# Design review: an antibody Fv against bacterial VirK

VirK sequence: MIAKKLLIALSIAVPCVSAHAGPTIRLSGLTEVENALNQGASVSVAVDLSKCAPAGTTSTPGTTRGGLRINAYRITPDGTLSFADEHATVDASGQPIWQFIRYQVKPDQTVAFSTDLFALPSYNRLAPRISYACAIDQGIAFFVERH

Starting Fv: VH: DVQLQESGPSLVKPSQTLSLTCSVTGDSIRIGSWSWIRKFPGNRLEYMGFVFFGGRTYYNPSLKSRISITRDTSKNQYYLDLNSVTTEDTATYYCANSGAEYWGQGTLVTVSA VL: DIVLTQSPATLSVTPGNSVSLSCRASQSINSRLHWYQQKSHESPRLLIKYATTLESGIPSRFSGSGSGTDFTLSINSVETEDFGMYFCQQLYGKLFTFGGGTKLEIK

Folding the sequences together gives this model.
């Protein structure tokens, strides 16, 4: 008479159905970015000015790292993809300022970054325009999220 | 205004490297992008490639194993090297900005024994 | 690869008449197409940017139309200085390839 098989309780591990975050896809060219935007995709921008070169009257290396999601854009008659960001923030001394940031992506994959700073509430310009020359995947990177 | 001028040999032997220089005035090549284009005897234009910020390049796939585009920002010049040329590389070579708004005069390069 | 097909290969016209030159892309390139004129012994000259925008200094008898895959360069009342080669170029891909060209010649 065989003793009962000792069934070790099989823990039924209910598989954790993880909400699978879709991968982000790097967009490597202007027309890939434009096509994604034209199809209503969410395009994110990563900024690292340390990988850009000073341009215009700007002579200091950039140190800013940041990001944005493109929520409005324009293709200008010269084929440039333009989008912008703006921030109401404070300067290093605590004074309220308004910062406007403009991005211009050219067909040759270069990206002009410029920013203008205004005092609040006067809207007086606080400094000459600060400008950097970047490129897609060099200081400025674009990503689309899969649905 | 921006001006571009090609310089280099007008005659190159088969299997050698074709080397051309584009001298740019009126703008810095440190930023922006700068291209090489050639026109074959049958009036066909071919976009060969360009170089831009940081020295990155994009080449025509038909030339990818043979082409090199480089720059010297201190001289405000950029260069074409095309290796292992054949008589089919006989063409007028142009330098131009990538949007092709400004073109050099062109230089005829003949590849023959 | 994006292929641009220009037609006709040769177009003969009497000065004063109007003509249309065709450029067809192998895939949609939106409106990212330039038109160039090249006369003998000269560098190419940009005429039309992004399918429809007339380049500064180009006579208004030149105009461009189309989007997607089918593009047209129109010359109203052709003048004797207009004879030569005409090329389209796409700026949609990472490399900006050219069409095969149309020769405009006196009839």
């Amino acid at each position: 008479m065989i003793a009962k098989k000792l069934l070790i309780a099989l823990s039924i591990a209910v598989p954790c159905v993880s909400a699978h975050a879709g991968p982000t896809i790097r967009l490597s060219g202007l027309t890939e970015v434009e096509n994604a935007l034209n199809q209503g995709a969410s395009v994110s921008v990563a900024v690292d000015l340390s990988k850009c070169a000073p341009a215009g009257t700007t002579s200091t290396p950039g140190t800013t790292r940041g990001g944005l999601r493109i929520n409005a854009y324009r293709i200008t008659p010269d084929g440039t993809l333009s989008f912008a960001d703006e921030h109401a923030t404070v300067d290093a001394s605590g004074q309220p300022i308004w910062q406007f940031i403009r991005y211009q992506v050219k067909p040759d994959q270069t990206v002009a970054f410029s920013t203008d700073l205004f005092a609040l509430p006067s809207y007086n310009r606080l400094a000459p325009r600060i400008s950097y020359a970047c490129a897609i995947d060099q200081g400025i990177a674009f990503f689309v999220e899969r649905h | 205004d921006v001006q571009l001028q090609e310089s280099g040999p007008s005659l190159v032997k088969p299997s050698q490297t074709l080397s051309l220089t584009c001298s740019v005035t009126g703008d810095s090549i440190r930023i922006g992008s700068w291209s090489w284009i050639r026109k074959f005897p049958g009036n066909r234009l071919e976009y060969m490639g360009f170089v831009f910020f940081g020295g990155r390049t994009y080449y025509n796939p038909s030339l990818k194993s043979r082409i090199s585009i480089t720059r010297d920002t201190s001289k405000n010049q950029y260069y074409l090297d095309l290796n292992s040329v054949t008589t089919e590389d006989t063409a007028t070579y142009y330098c131009a900005n990538s949007g092709a708004e400004y073109w050099g005069q062109g230089t005829l390069v003949t590849v023959s024994a | 690869d994006i292929v641009l097909t220009q037609s006709p290969a040769t177009l003969s016209v009497t000065p004063g008449n109007s003509v249309s030159l065709s450029c067809r892309a192998s895939q949609s390139i939106n409106s990212r197409l330039h038109w160039y004129q090249q006369k003998s012994h000269e560098s190419p000259r940009l005429l039309i940017k992004y399918a429809t925008t007339l380049e500064s200094g180009i006579p208004s008898r030149f105009s461009g139309s189309g989007s997607g895959t089918d593009f047209t360069l129109s010359i109203n009342s052709v003048e004797t200085e207009d004879f030569g080669m005409y090329f389209c170029q796409q700026l949609y891909g990472k490399l900006f390839t050219f069409g095969g060209g149309t020769k405009l010649e006196i009839k």

The site on VirK combines a helical stretch around Thr31–Asn35, a loop at Pro77–Asp78, the Lys106–Thr110 segment, and a patch formed by Ala133–Gln138 and Lys51–Ala55. Residues are numbered sequentially along each chain, including the antibody's. All structures and binding effects described here were computed rather than measured.

Each candidate was made from the current lead, initially the starting Fv, and compared with it.

## Heavy-chain CDR-H2 and CDR-H1

Substituting heavy-chain glycine 54 to phenylalanine greatly increased predicted affinity. Glycine had only grazed VirK Gln138, whereas the ring packed against both Ala135 and Gln138. The added nonpolar surface probably outweighed the loss of a hydrogen bond from heavy-chain Arg30 to the backbone of VirK Pro54. This candidate became the current lead.

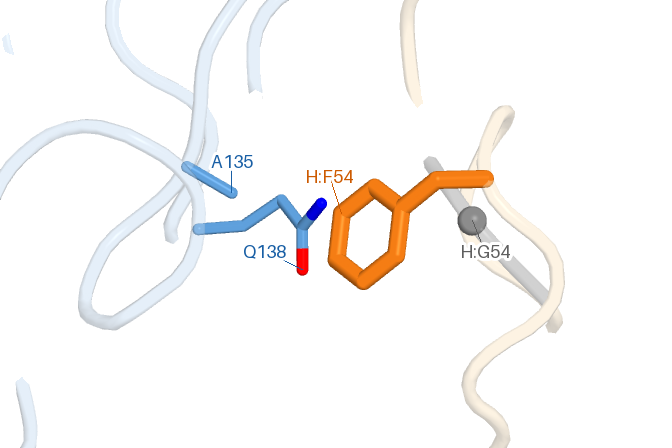
Heavy-chain glycine 54 to phenylalanine beside VirK Ala135 and Gln138, with the old residue gray, the new one orange and the target's residues blue. The close-ups each come from a single predicted structure, whose polar contacts are dashed; a bond that most other predictions lack is treated as absent in the text.

Heavy-chain arginine 30 to glutamine, paired with heavy-chain serine 33 to asparagine, had a negative predicted effect. Neither residue at position 30 held a steady contact. Asn33 kept serine's hydrogen bond to VirK Asp108 and added packing and a bond to its backbone, so the contacts do not explain the decline. The pair was dropped.

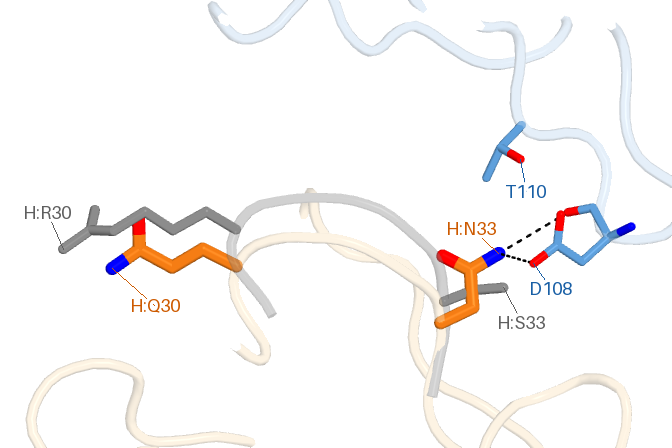
Heavy-chain serine 33 to asparagine and arginine 30 to glutamine, with VirK Asp108 and Thr110.

With heavy-chain glycine 32 to proline, the Fv was expected to be a much weaker binder. Glycine had lain lightly against VirK Asp108 and Thr110, and the variant could not be placed reliably on the target. Proline restricts the backbone and may have distorted CDR-H1. Glycine stayed.

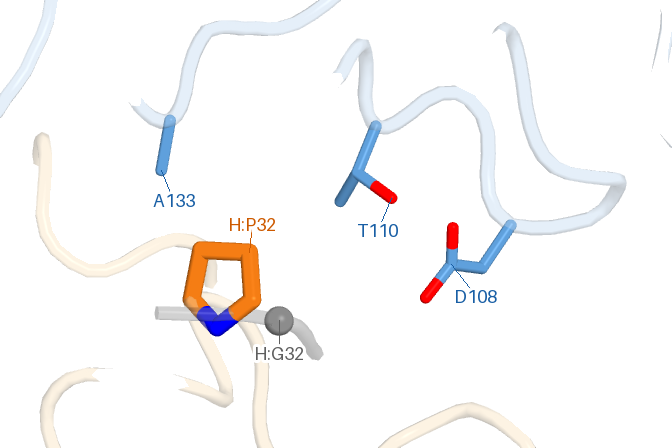
Heavy-chain glycine 32 to proline near VirK Asp108, Thr110 and Ala133.

## The light-chain loops and CDR-H2 aromatics

Predicted affinity fell sharply for light-chain lysine 94 to threonine together with light-chain phenylalanine 96 to histidine. In the current lead, Lys94 had only brushed VirK Ser28, and Phe96 had brushed Pro107 and Asp108. No dependable complex emerged, and neither substitution could be singled out. Both were discarded.

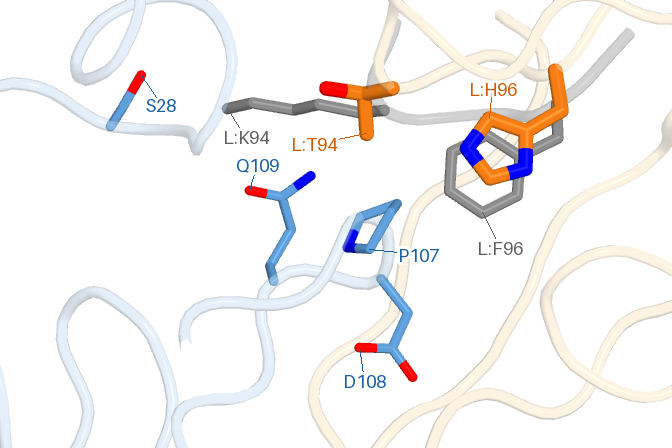
Light-chain lysine 94 to threonine and phenylalanine 96 to histidine, with VirK Ser28, Pro107, Asp108 and Gln109.

Combining heavy-chain phenylalanine 53 to tyrosine with light-chain phenylalanine 96 to tyrosine had a strongly negative predicted effect. Heavy-chain Phe53 had rested against VirK Thr110, Ala133 and Cys134. Each substitution added a hydroxyl, which is costly to bury without a partner, but the binding geometry was too uncertain to confirm that cause. Both phenylalanines remained.

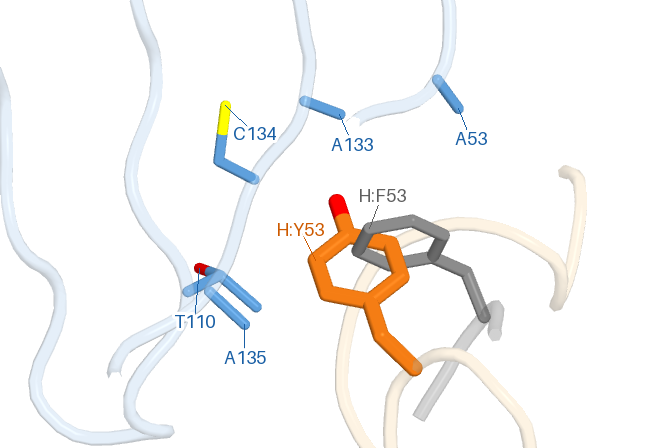
Heavy-chain phenylalanine 53 to tyrosine among VirK Ala53, Thr110, Ala133, Cys134 and Ala135.

Heavy-chain phenylalanine 50 to tyrosine plus light-chain asparagine 30 to arginine left predicted affinity about the same. Either ring made only glancing contact near VirK Asp108. Light-chain Arg30 preserved a hydrogen bond to VirK Asn35 and added packing and a salt bridge with Glu34, perhaps only repaying the cost of removing water from the charges. The current lead was unchanged.

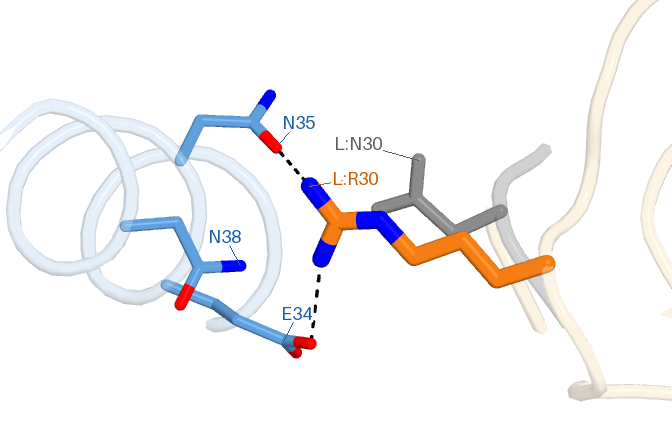
Light-chain asparagine 30 to arginine beside VirK Glu34, Asn35 and Asn38.

Changing light-chain tyrosine 92 to methionine greatly decreased predicted affinity. Tyrosine had packed against VirK Thr31, bonded to it through its own backbone, and hydrogen-bonded to Asn35. The variant gave no trustworthy complex, but a flexible methionine plausibly could not replace the ring and hydroxyl against this helix. Tyrosine was retained.

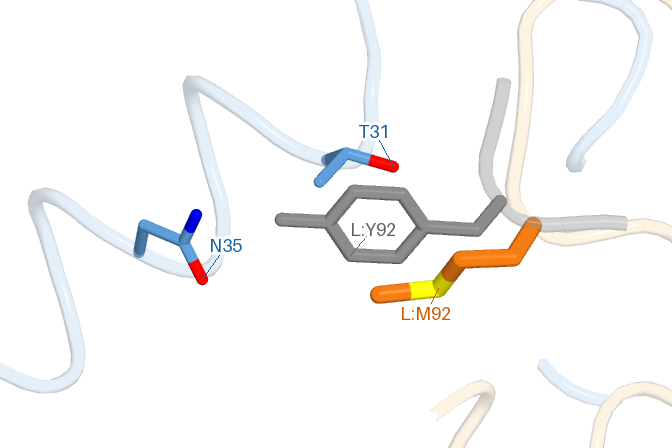
Light-chain tyrosine 92 to methionine beside VirK Thr31 and Asn35.

## Around VirK Pro107–Thr110

The predicted effect of heavy-chain phenylalanine 52 to glycine was roughly neutral. Packing against VirK Gln109, Thr110 and Ala135 disappeared, while heavy-chain Arg30 regained its bond to the VirK Pro54 backbone and heavy-chain Phe50 settled against Asp108. These gains may have offset the missing ring. The substitution was not kept.

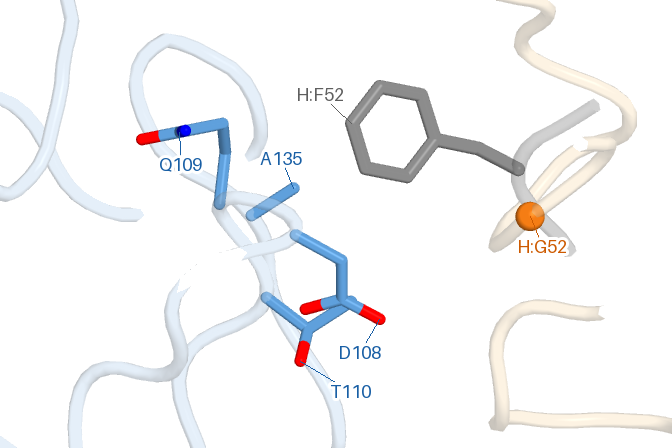
Heavy-chain phenylalanine 52 to glycine, with VirK Asp108, Gln109, Thr110 and Ala135.

A candidate carrying heavy-chain serine 98 to leucine was expected to bind far more weakly. Serine had just reached VirK Asp108, and a larger, nonpolar side chain may have fitted poorly near that carboxylate. No reliable structure was available to check this, and serine stayed.

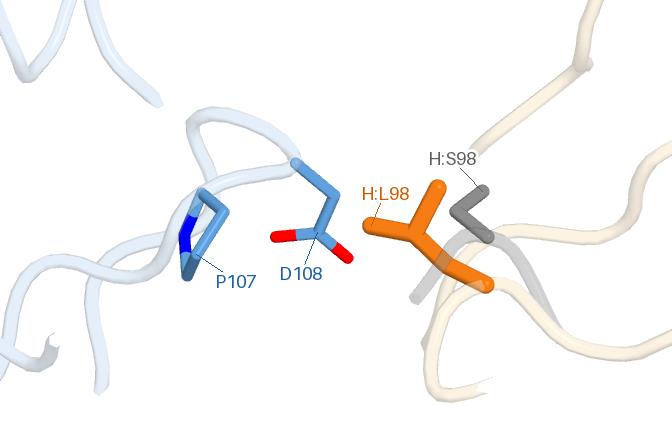
Heavy-chain serine 98 to leucine near VirK Pro107 and Asp108.

Heavy-chain phenylalanine 52 to tryptophan decreased predicted affinity. The indole still packed against VirK Gln109 and Ala135 and gained a hydrogen bond to the Asp108 backbone, but packing with Thr110 was lost. Its bulk may have cost more than the bond supplied, and the current lead stood.

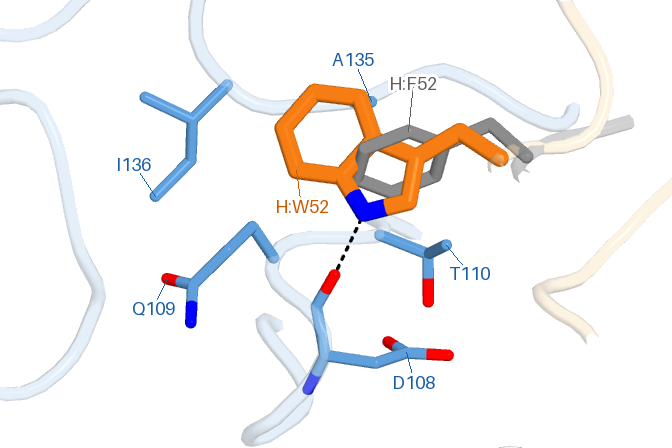
Heavy-chain phenylalanine 52 to tryptophan, with VirK Asp108, Gln109, Thr110, Ala135 and Ile136.

Together, heavy-chain glycine 99 to tyrosine and light-chain tyrosine 50 to tryptophan increased predicted affinity. Where glycine had made no lasting contact, heavy-chain Tyr99 packed against VirK Pro107 and Asp108 and hydrogen-bonded to the latter's side chain and backbone. Light-chain Trp50 kept tyrosine's packing with VirK Asp78 and Pro107, exchanged Gly79 for Pro77, and lost the bond to the Asp78 backbone.

Light-chain Arg32 and Tyr92 also gave up some contact around VirK Leu30 and Thr31. Fuller coverage around VirK Pro107 plausibly outweighed these losses, although neither substitution was tested alone. Both were carried forward in the current lead.

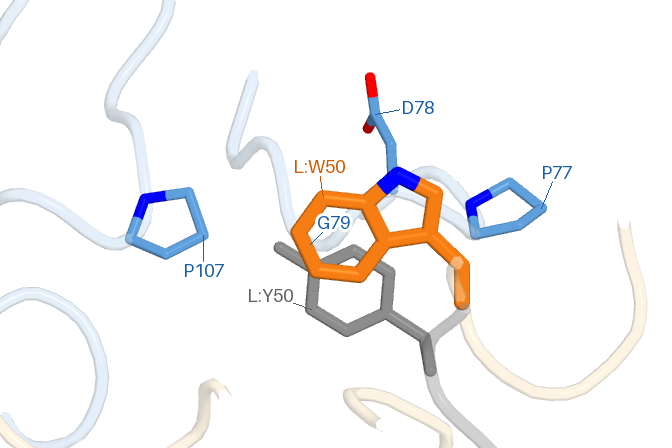
Light-chain tyrosine 50 to tryptophan beside VirK Pro77, Asp78, Gly79 and Pro107.

For heavy-chain tyrosine 99 to aspartate, the predicted effect was strongly negative. It removed the ring that had covered VirK Pro107 and Asp108 and introduced a charge that Asp108 would probably repel. The variant's placement was unresolved, and tyrosine remained.

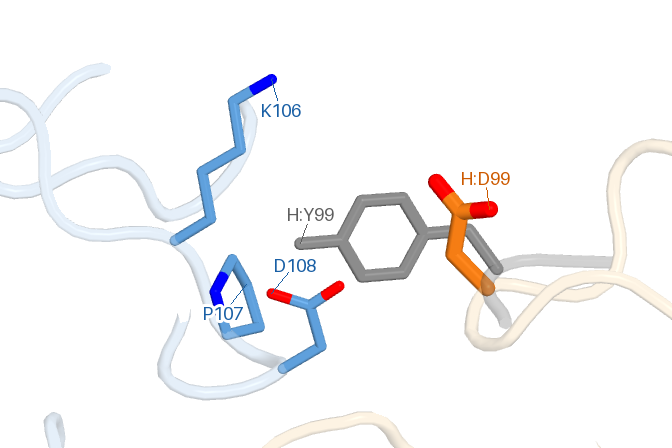
Heavy-chain tyrosine 99 to aspartate near VirK Lys106, Pro107 and Asp108.

Light-chain leucine 91 to phenylalanine was expected to yield a much weaker binder. Both residues merely skimmed VirK Pro107. Heavy-chain Tyr58 lost its packing with VirK Gln109, while light-chain Arg32 and Tyr92 recovered contacts with VirK Leu30 and Thr31, respectively. These mixed shifts do not account for so large a decline. Leucine was kept.

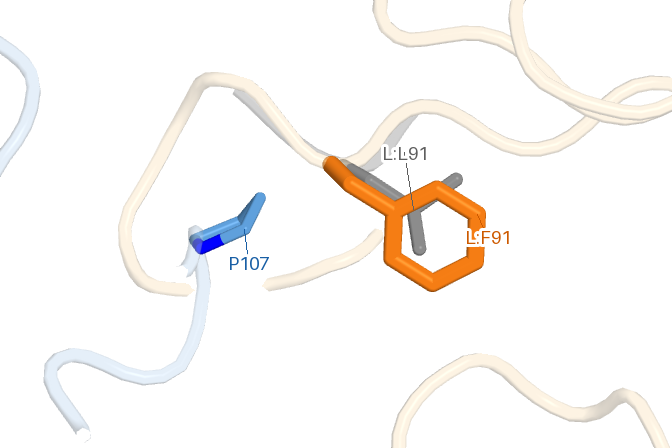
Light-chain leucine 91 to phenylalanine beside VirK Pro107.

Pairing heavy-chain tyrosine 99 to glutamine with light-chain phenylalanine 96 to tyrosine sharply decreased predicted affinity. Both original rings had packed against VirK Pro107 and Asp108, so disturbing that shared surface was a likely cause. The complex could not be modelled with confidence, and neither substitution was adopted.

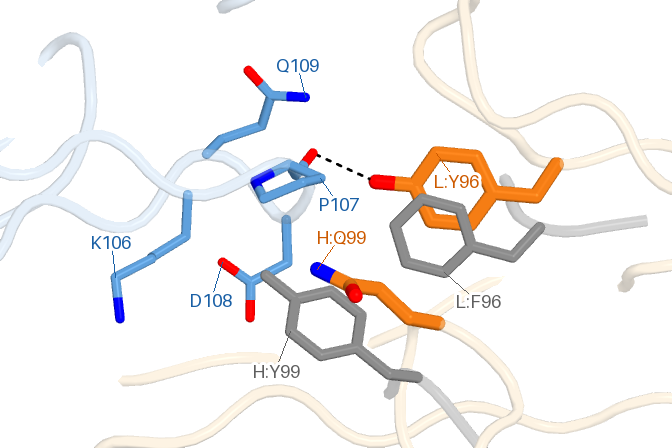
Heavy-chain tyrosine 99 to glutamine and light-chain phenylalanine 96 to tyrosine, with VirK Lys106, Pro107, Asp108 and Gln109.

## CDR-H2 against the VirK strands

Heavy-chain phenylalanine 53 to tyrosine, combined with heavy-chain tyrosine 99 to valine, had a negative predicted effect. Tyr53 traded packing across VirK Ala133, Cys134 and Ala135 for a hydrogen bond to the Ala133 backbone. Val99 still packed against VirK Pro107 and Asp108 but lacked tyrosine's hydrogen bonds. Either loss could have contributed, as could shifts in neighbouring heavy-chain contacts. The candidate was set aside.

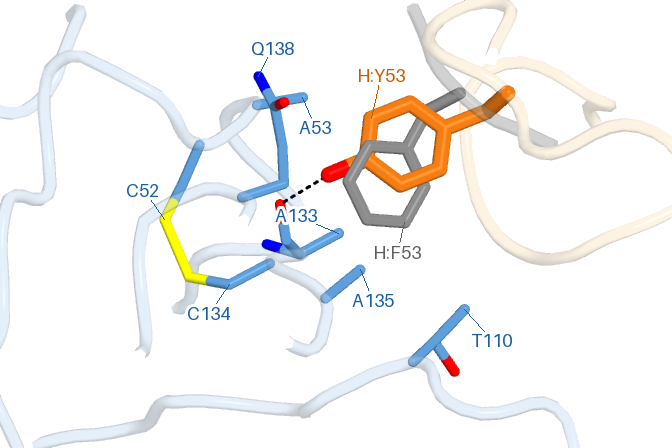
Heavy-chain phenylalanine 53 to tyrosine, with VirK Cys52, Ala53, Thr110, Ala133, Cys134, Ala135 and Gln138.

With heavy-chain phenylalanine 52 to isoleucine, the Fv was expected to be a stronger binder. Packing at this position moved from VirK Ala135 to Thr110. Heavy-chain Arg56 lost its packing with VirK Gln138, and heavy-chain Tyr99 its bond to the Asp108 side chain. The smaller, branched residue may nevertheless have fitted better among the surrounding rings, and this candidate became the current lead.

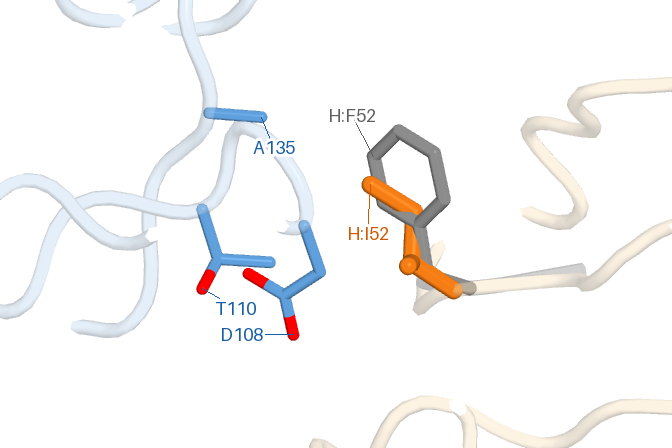
Heavy-chain phenylalanine 52 to isoleucine, with VirK Asp108, Thr110 and Ala135.

## The whole interface

That candidate was the best overall, carrying heavy-chain Ile52, Phe54 and Tyr99 and light-chain Trp50. Its interface was modelled confidently, and its predicted affinity was far above that of the starting Fv.

Final Fv: VH: DVQLQESGPSLVKPSQTLSLTCSVTGDSIRIGSWSWIRKFPGNRLEYMGFVIFFGRTYYNPSLKSRISITRDTSKNQYYLDLNSVTTEDTATYYCANSYAEYWGQGTLVTVSA VL: DIVLTQSPATLSVTPGNSVSLSCRASQSINSRLHWYQQKSHESPRLLIKWATTLESGIPSRFSGSGSGTDFTLSINSVETEDFGMYFCQQLYGKLFTFGGGTKLEIK

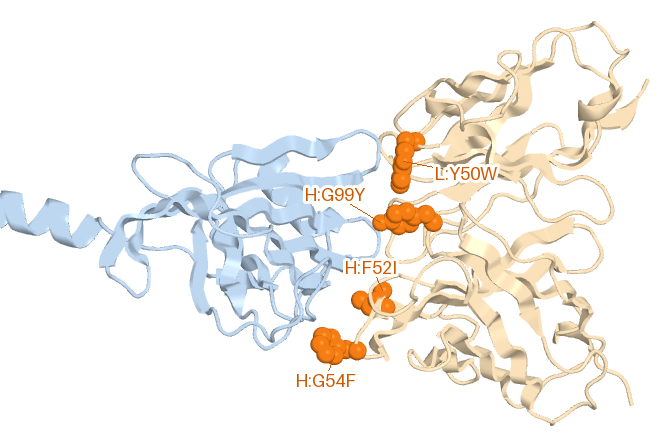
The final complex, with VirK pale blue, the Fv pale orange and side chains that differ from the start as orange spheres.

The predictions favor surrounding VirK Pro107 and Asp108 with aromatic rings: heavy-chain Phe50 and Tyr99 and light-chain Trp50 and Phe96, with hydrogen bonds from heavy-chain Ser33 and Tyr99. In heavy-chain CDR-H2 they favor nonpolar packing, with a compact Ile52 on VirK Thr110, Phe53 across Ala133–Ala135, and Phe54 against Lys51–Ala53 and Gln138. At the helix they favor keeping light-chain Tyr92 on VirK Thr31. Light-chain Arg32 paired with Glu34 there but was never varied.

They argue against proline at heavy-chain 32, tryptophan at heavy-chain 52, leucine at heavy-chain 98, aspartate at heavy-chain 99 and phenylalanine at light-chain 91. More polar rings at heavy-chain 53 and light-chain 96 also fared poorly, though they were tested only in pairs. An added hydrogen bond or salt bridge was no assurance of higher predicted affinity.